Scientist: The target is an LRAT domain-containing protein from an Oscillospiraceae bacterium. Its site spans several loops and a helix near the C-terminus, and our design is a helical minibinder of 83 residues.

Target: MEWVIKQPKKGDIIRTKVKFYHHYGIFVDEENIIQFGFRDNSGVDPETIEVLSTDIKTFCDGAPFETADLSVKEKLKRKSVKETVQSAQSALGQRGYNILHNNCEHFVNRCVFGEAQSSFLNNARDEIRAKLSKTKIDTK

Starting binder: NEERQEKRDMIIEKMYKEEMAYLTYKTENSKDKREKLSYAFDLLVALLLYMKMSPAVRDDEEKQKYYQKILDKLMREYNKLAQ

Computed backbone of the complex, before any changes:
């Protein structure tokens, strides 16, 4: 998938950059971006991260956002807009955020494709695999 | 905005620290070799990401050196276990 600056439609994946990483959500409308997040009155405990809805202004927090432009193959694989939105809405209030297994990118891909994937993590895994191969040679 | 960003940074820091501590525990205490390797690999990934993404660590040369030594040690231990 590619990332483009355009007005999203219901069921689209949107993202915004937060320092050194991207934050992801499901666009239902401008008042309802479903995402992993934290409430203003929560503490700093990661256990309080939950699936919640914000408006798009809160989602962006002053940064621009991008909309996913799916390839033809991804459009054929994706769930319907109705199923995507139902998946996202049914997840409201769910906890268990985990950077490796259940992060914001996993969540949106589960809603859209039914499978949890993260390119951010796959890149990190590939880097570790490359480093391990190099270390293996050195310790032989 | 600033307060929300500081809270986000604190949550991210704690999240990485808790995950690495959990994975260290699971790596050390799992009896099944395949499970140990899986947790140990996840620990390597978590540490790499922590070094890249944490505001407290990313741009601190001394902390980068410190965690790089730990990463190198854990990679050697992983390769030894995987034989």
């Amino acid at each position: 998938m590619e990332w483009v600056i355009k007005q999203p439609k219901k069921g689209d994946i949107i993202r915004t950059k937060v320092k050194f990483y991207h934050h992801y959500g499901i666009f239902v409308d401008e008042e309802n971006i479903i995402q992993f997040g934290f409430r203003d009155n929560s503490g700093v405990d990661p256990e309080t991260i939950e699936v919640l809805s914000t408006d798009i202004k809160t989602f962006c927090d002053g940064a621009p956002f991008e909309t996913a432009d799916l390839s033809v193959k991804e459009k054929l694989k994706r769930k319907s807009v109705k199923e995507t939105v139902q998946s996202a809405q049914s997840a409201l209030g769910q906890r268990g955020y985990n950077i490796l297994h259940n992060n914001c990118e996993h969540f949106v891909n589960r809603c859209v494709f039914g499978e949890a994937q993260s390119s951010f993590l796959n890149n990190a895994r590939d880097e570790i695999r490359a480093k391990l191969s190099k270390t293996k040679i050195d310790t032989k | 905005n600033e307060e929300r960003q500081e809270k986000r940074d604190m949550i991210i820091e704690k999240m990485y620290k808790e995950e690495m501590a959990y994975l260290t525990y699971k790596t050390e205490n799992s009896k099944d070799k395949r499970e140990k390797l899986s947790y140990a690999f996840d620990l390597l990934v978590a540490l790499l990401l922590y070094m890249k993404m944490s505001p407290a660590v990313r741009d601190d040369e001394e902390k980068q050196k410190y965690y790089q030594k730990i990463l190198d040690k854990l990679m050697r231990e992983y390769n030894k276990l995987a034989q």

Colleague: All the structures and binding outcomes are computed predictions, not measurements. Each mutant is compared with the parent sequence, the best binder design so far.

Scientist: Take Arg4Leu/Arg58Lys. Arg4 hydrogen-bonds to the backbone of target Phe38 and forms a salt bridge with Asp40, while Arg58 rests on target Phe20.

Colleague: Computed binding goes down. Leu4 lies against target Phe38 and Lys58 against Phe20, but both polar links from position 4 vanish, which probably explains the loss.

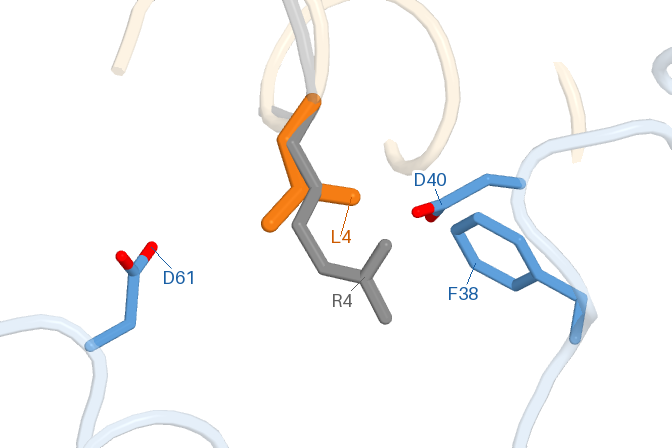
Arg4Leu, with the old side chain gray, the new one orange, and target Phe38, Asp40 and Asp61 blue. Throughout, dashed lines are the polar contacts of just the one model drawn; only those that persist from model to model count as bonds in the text.

Scientist: What about Arg8Trp/Leu48Met? Arg8 touches target Val18 and Phe38 and pairs with Asp61; Leu48 meets target Ala124, Glu127 and Ile128.

Colleague: It is expected to be a weaker binder. Met48 keeps the same partners, and Trp8 adds target Tyr21 and Ile49, perhaps too little to repay the lost salt bridge.

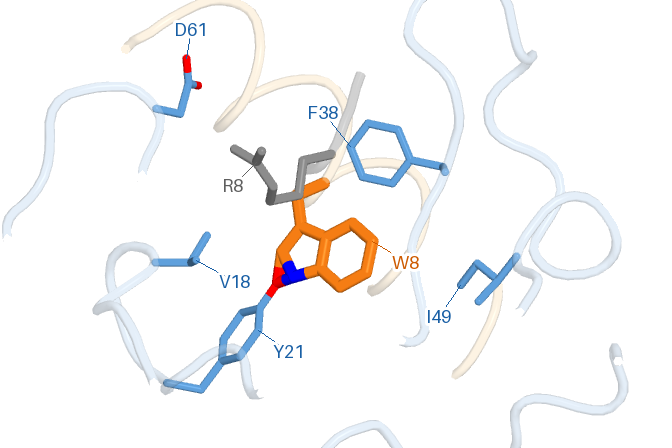
Arg8Trp beside target Val18, Tyr21, Phe38, Ile49 and Asp61.

Scientist: And Ile12Thr/Tyr16Gly, where the old residues contact target Tyr21 and Ile99, respectively?

Colleague: That is predicted to diminish binding. Thr12 only grazes Tyr21, and Gly16 has no stable partner. Reduced hydrophobic contact is a likely cause, and glycine may also loosen the binder's first helix.

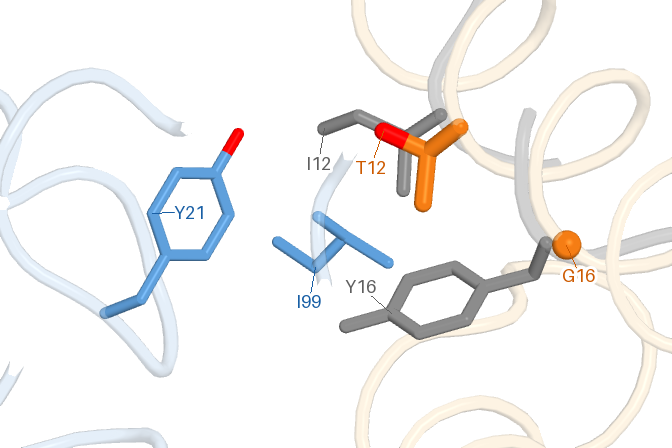
Ile12Thr/Tyr16Gly with target Tyr21 and Ile99.

Scientist: Arg4Leu/Arg8Leu/Ile12Trp replaces the arginines paired with target Asp40 and Asp61, plus the isoleucine on Tyr21.

Colleague: Computed binding falls sharply. Trp12 reaches target Phe20 and Tyr21, but the leucines hardly engage, and binder Lys7 loses its hydrogen bonds to target Arg39 and Asp40. The arginines may help seat this whole stretch of helix.

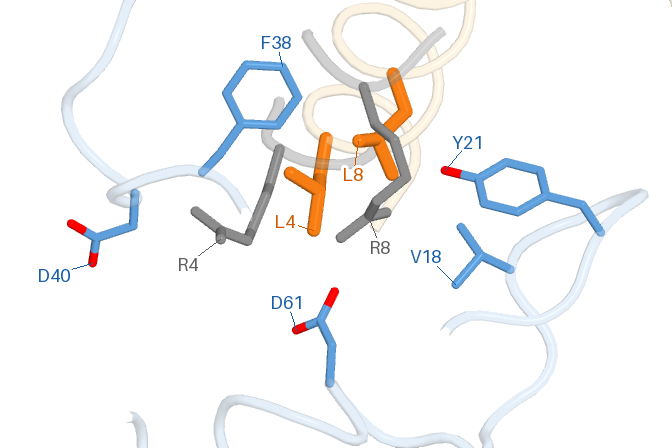
Arg4Leu/Arg8Leu near target Val18, Phe38, Asp40 and Asp61.

Scientist: How does Asn1Tyr/Gln5Ile fare? Asn1 brushes target Asp61, and Gln5 leans on target Lys19.

Colleague: It is much less likely to bind, by the model. Neither new residue holds a target contact, though such small contact changes don't explain so large a drop.

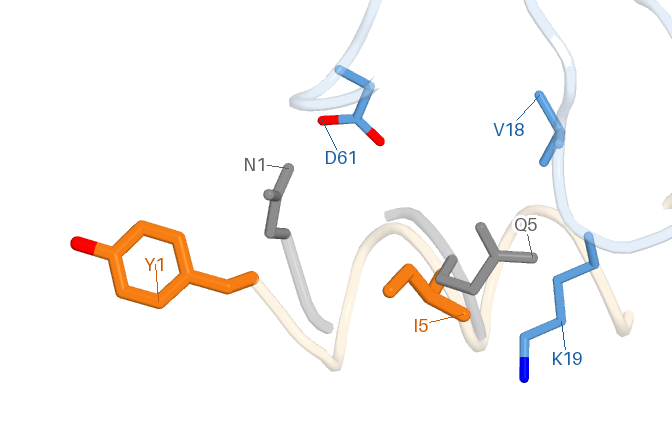
Asn1Tyr/Gln5Ile with target Val18, Lys19 and Asp61.

Scientist: Consider Gln5Met/Leu23Ile/Asn79Met. Gln5 meets target Lys19, Leu23 skims target Leu100, and Asn79 touches target Lys136 and hydrogen-bonds to the Leu132 backbone.

Colleague: This is predicted to weaken binding greatly. Met5 and Ile23 make only glancing contacts. Met79 lies on target Leu132 and Thr135 without the hydrogen bond, which may be part of the cost.

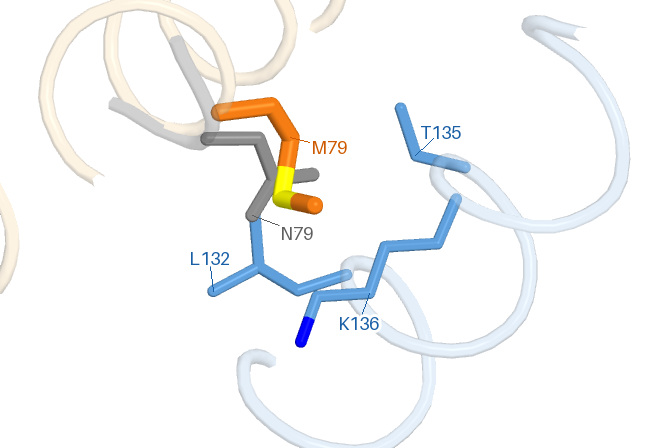
Asn79Met beside target Leu132, Thr135 and Lys136.

Scientist: In Glu19Asp/Leu44Ile, the original glutamate hydrogen-bonds to target Asn98, and the leucine spans target Ile128 and Leu132.

Colleague: Computed binding declines. The shorter Asp19 scarcely reaches Asn98, Ile44 retains only Ile128, and binder Arg8 loses its salt bridge. Both substitutions preserve chemical character, so reach and shape seem to matter.

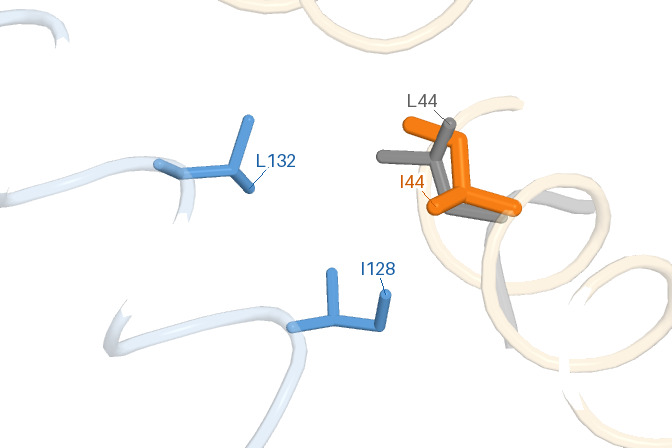
Leu44Ile with target Ile128 and Leu132.

Scientist: What of Arg4Ser/Gln5Glu? Arg4 holds target Phe38 and Asp40, and Gln5 touches target Lys19.

Colleague: A weaker binder is expected. Glu5 gains a salt bridge to Lys19, but little Ser4 loses Asp40 and most contact with Phe38, apparently the greater effect.

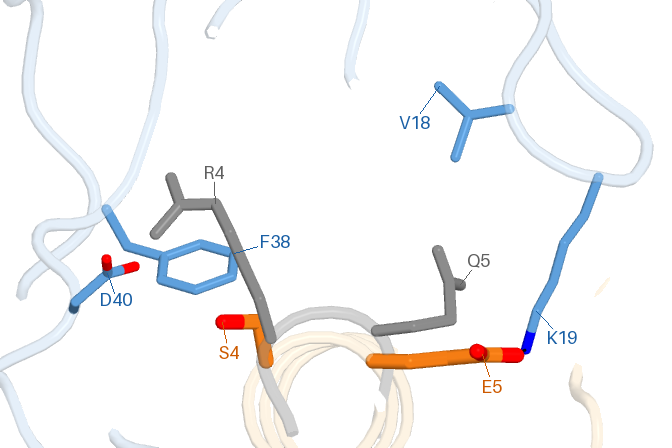
Arg4Ser/Gln5Glu near target Val18, Lys19, Phe38 and Asp40.

Scientist: Gln5Met/Asp9Met/Leu44Phe changes two neighbours of target Lys19, including its salt-bridge partner Asp9, and the leucine on target Ile128 and Leu132.

Colleague: Predicted binding is about unchanged, so the parent sequence stays. Both methionines touch Lys19, and Phe44 keeps both of leucine's partners. Nonpolar contact may offset the salt bridges lost by binder Asp9 and Arg8.

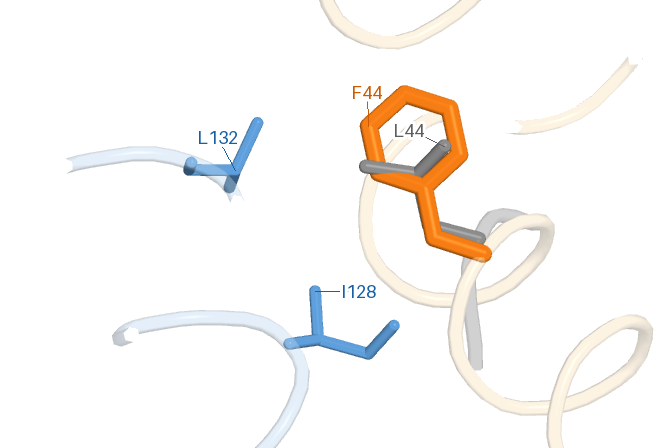
Leu44Phe with target Ile128 and Leu132.

Scientist: And Met15Thr/Arg58Gln? Met15 sits against target Pro46, Tyr97 and Ile99, and Arg58 against target Phe20.

Colleague: The pair is predicted to boost binding, and this mutant becomes the parent sequence. Thr15 keeps Pro46 and Tyr97, and Gln58 keeps Phe20. Elsewhere, binder Lys14 pairs with target Asp45 and binder Glu19 reaches target Ile99, although binder Asp42 loses its hydrogen bond to target His101. The smaller side chains may let the binder settle differently, but neither can be credited alone.

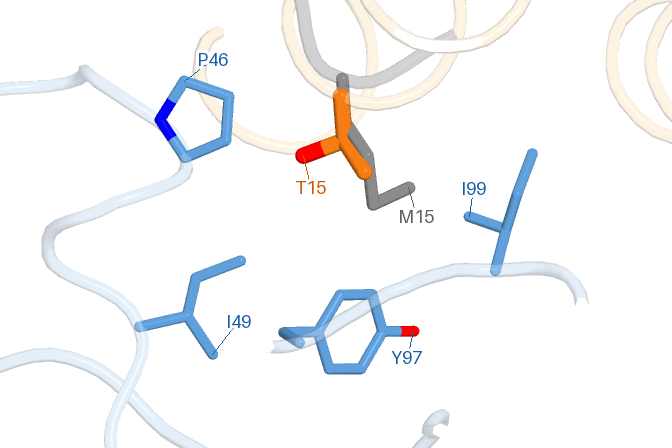
Met15Thr among target Pro46, Ile49, Tyr97 and Ile99.

Scientist: Take Lys7Tyr/Ile11Val/Glu19Gln. Lys7 hydrogen-bonds to the target backbone at Arg39, Asp40 and Ser42. Ile11 contacts target Phe38, Val44 and Ile49, and Glu19 meets target Asn98 and Ile99.

Colleague: Computed binding drops steeply. Tyr7 lies on Phe38 and Val44 without those hydrogen bonds, Val11 loses Phe38, and Gln19 bonds to the Ile99 backbone. Lysine's ammonium group suits a cluster of backbone carbonyls, so its removal plausibly contributes.

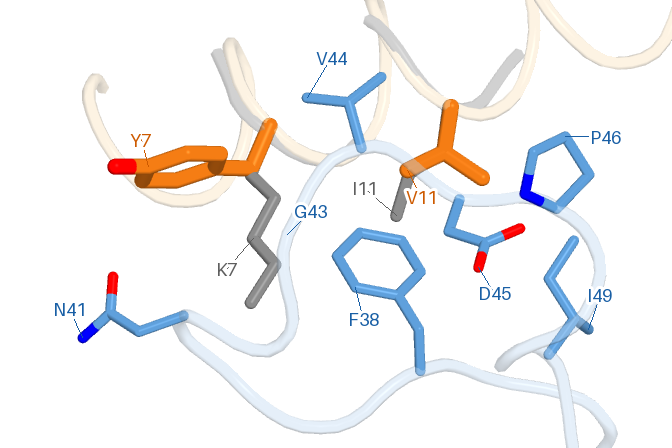
Lys7Tyr/Ile11Val with target Phe38, Val44 and Ile49.

Scientist: What about Arg8Thr/Asp42Ala/Leu44Val? Arg8 engages target Phe38 and Asp61, Asp42 touches target Leu100, and Leu44 covers target Ile128 and Leu132.

Colleague: It is expected to be a far weaker binder. Thr8 touches only target Tyr21, Ala42 loses contact, and Val44 misses Leu132. Shortening all three probably thins the interface in several places at once.

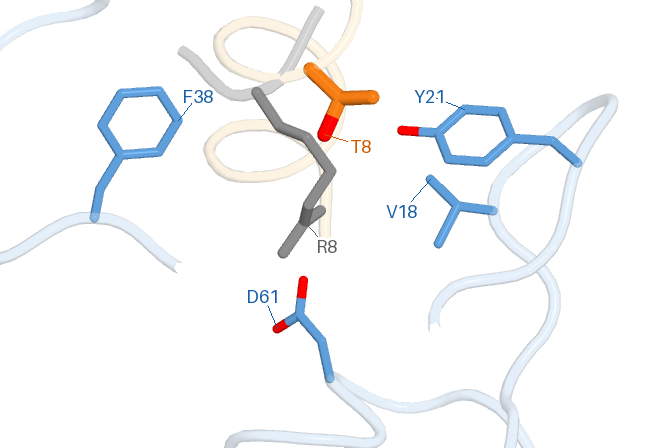
Arg8Thr near target Val18, Tyr21, Phe38 and Asp61.

Scientist: In Lys14Asn/Ala46Leu/Met75Leu, the old Lys14 pairs with target Asp45 and touches Pro46. Ala46 just grazes target Ile99 and Leu100, and Met75 rests on target Lys131 and Leu132.

Colleague: Computed binding goes up, and all three substitutions join the parent sequence. Asn14 trades the salt bridge for a hydrogen bond to the backbone of target Val44, Leu46 settles against Ile99 and Leu100, and Leu75 keeps methionine's partners. Filling that hydrophobic gap at position 46 is a plausible reason, though its effect isn't isolated.

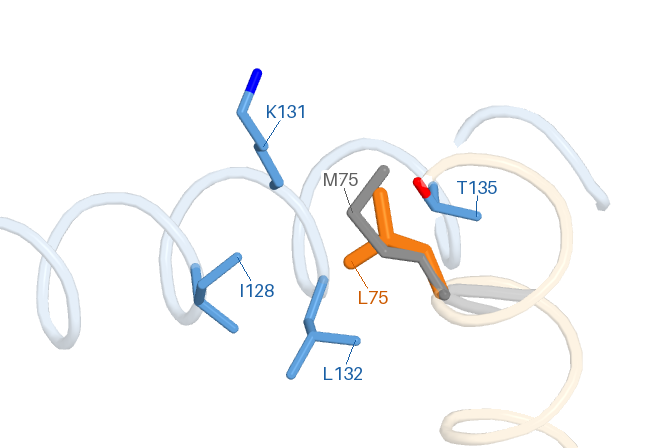
Met75Leu beside target Ile128, Lys131, Leu132 and Thr135.

Scientist: How about Ile12Asn/Tyr16Gln? Ile12 now only brushes target Tyr21, while Tyr16 still lies on target Ile99.

Colleague: By the model, binding is much less likely. Asn12 skims target Phe38, Gln16 has no lasting contact, and binder Lys7 loses some hydrogen bonds. This face of the helix seems to favor large, mostly nonpolar side chains.

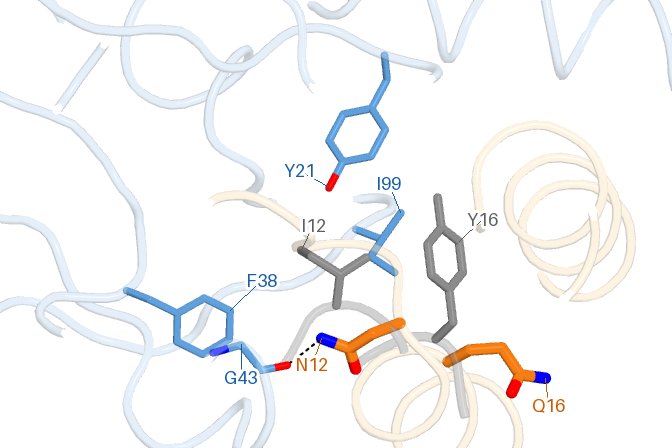
Ile12Asn/Tyr16Gln with target Tyr21, Phe38, Gly43 and Ile99.

Scientist: And Glu18Pro/Leu48Val? Glu18 touches target Pro46, close to the like-charged Glu47, and Leu48 meets target Ala124, Glu127 and Ile128.

Colleague: That is predicted to weaken binding. Pro18 makes no steady contact, and Val48 reaches only Ile128. Lost packing and proline's tendency to disrupt helices may outweigh any relief from charge repulsion.

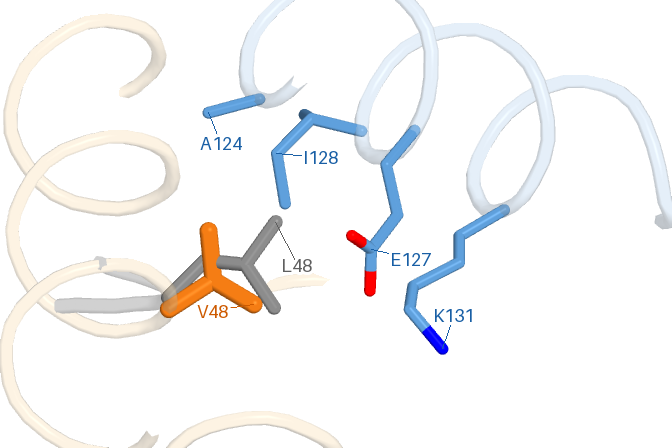
Leu48Val beside target Ala124, Glu127, Ile128 and Lys131.

Scientist: Consider Gln5Glu/Met20Leu/Leu46Ala. Gln5 now hydrogen-bonds to target Asp61, Met20 has no regular partner, and Leu46 covers target Ile99 and Leu100.

Colleague: Computed binding goes down. Glu5 pairs with target Lys19 instead, and neither Leu20 nor Ala46 holds the target. Binder Glu19 also loses contacts with target Asn98 and Ile99. This fits a useful role for Leu46 without proving it.

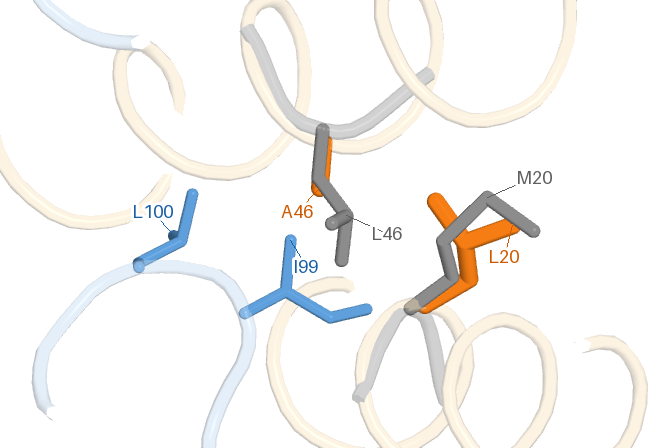
Met20Leu/Leu46Ala with target Ile99 and Leu100.

Scientist: What of Arg8Asp/Ile11Trp/Leu49Tyr? Arg8 pairs with target Asp61, Ile11 nestles among target Phe38, Val44 and Ile49, and Leu49 touches target Phe120 and Ala124.

Colleague: A much weaker binder is expected. Asp8 pairs with target Arg39, Trp11 exchanges Val44 for target Gly37 and Tyr97, and Tyr49 meets target Ile99, Phe120 and Leu121. Binder Arg4 shifts from Phe38 and Asp40 to Asp61 on the target, suggesting that the new contacts displace a more favorable arrangement.

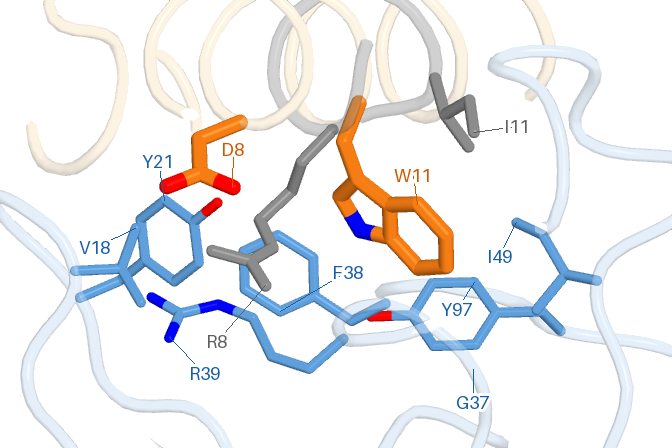
Arg8Asp/Ile11Trp among target Gly37, Phe38, Arg39, Ile49 and Tyr97.

Scientist: In Phe41Ile/Met53Val/Gln58Trp, the original Phe41 lies across target Arg125, Ile128, Arg129 and Leu132. Met53 touches target Tyr21 and Phe120, and Gln58 target Phe20.

Colleague: This is predicted to diminish binding greatly. Ile41 and Trp58 have no stable partners, and Val53 merely grazes Phe20. Binder Leu44 and Val45 lose contacts too, so the hold on the target's helix probably loosens.

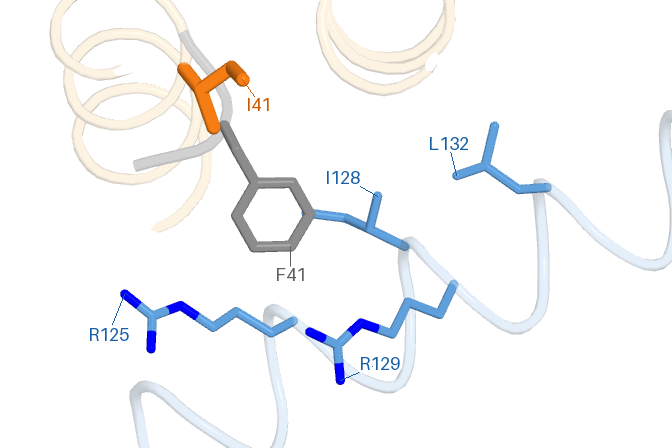
Phe41Ile beside target Arg125, Ile128, Arg129 and Leu132.

Scientist: And Ile11Trp/Met53Tyr/Asp59Val? Ile11 contacts target Phe38, Val44 and Ile49, Met53 meets target Tyr21 and Phe120, and Asp59 brushes target Phe20.

Colleague: It is less likely to bind, by the model. Trp11 adds target Pro46 and Tyr97, Tyr53 lies on Phe20 and Phe120, and Val59 makes no steady contact. Binder Arg4 loses Phe38 and Lys7 loses target Arg39, so the bulky indole may disturb its neighbours.

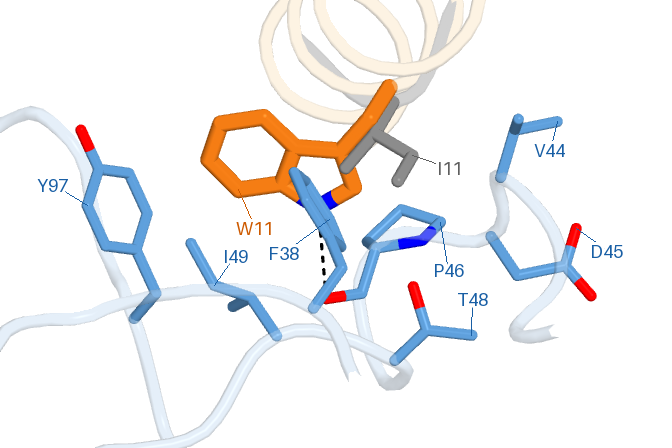
Ile11Trp among target Phe38, Val44, Pro46, Ile49 and Tyr97.

Scientist: Which design comes out best overall?

Colleague: The one carrying Lys14Asn/Met15Thr/Ala46Leu/Arg58Gln/Met75Leu. It is expected to be a far stronger binder than the start, and its interface is predicted with confidence.

Final binder: NEERQEKRDMIIENTYKEEMAYLTYKTENSKDKREKLSYAFDLLVLLLLYMKMSPAVQDDEEKQKYYQKILDKLLREYNKLAQ

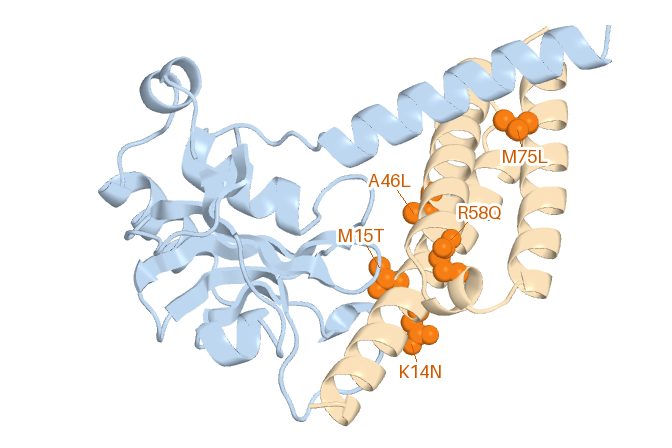
The final complex, with the target pale blue, the binder pale orange, and side chains that differ from the start as orange spheres.

Scientist: So what does this target want from a binder?

Colleague: Every mutant combines substitutions, so individual roles are inferred. On the binder's first helix, the predictions favor arginines at 4 and 8 facing target Asp40 and Asp61, and Lys7 bonding to the target's loop backbone. They also favor a medium hydrophobic Ile11 against target Phe38, Val44 and Ile49, bulky Ile12 and Tyr16, and compact Asn14 and Thr15 near target Pro46.

On the second helix, they favor hydrophobic side chains with enough reach: Phe41, Leu44 and Leu48 along the target helix around Ile128, and Leu46 on target Ile99 and Leu100. Farther along, the favored design places Gln58 on target Phe20, with Leu75 and a hydrogen-bonding Asn79 at target Leu132.

The predictions argue against stripping the basic cluster, putting tryptophan at 11, introducing glycine or proline into the first helix, or using valine or isoleucine in place of Phe41, Leu44 or Leu48. Added contacts seem to help most when they fill a gap and leave the polar network around binder Lys7 intact.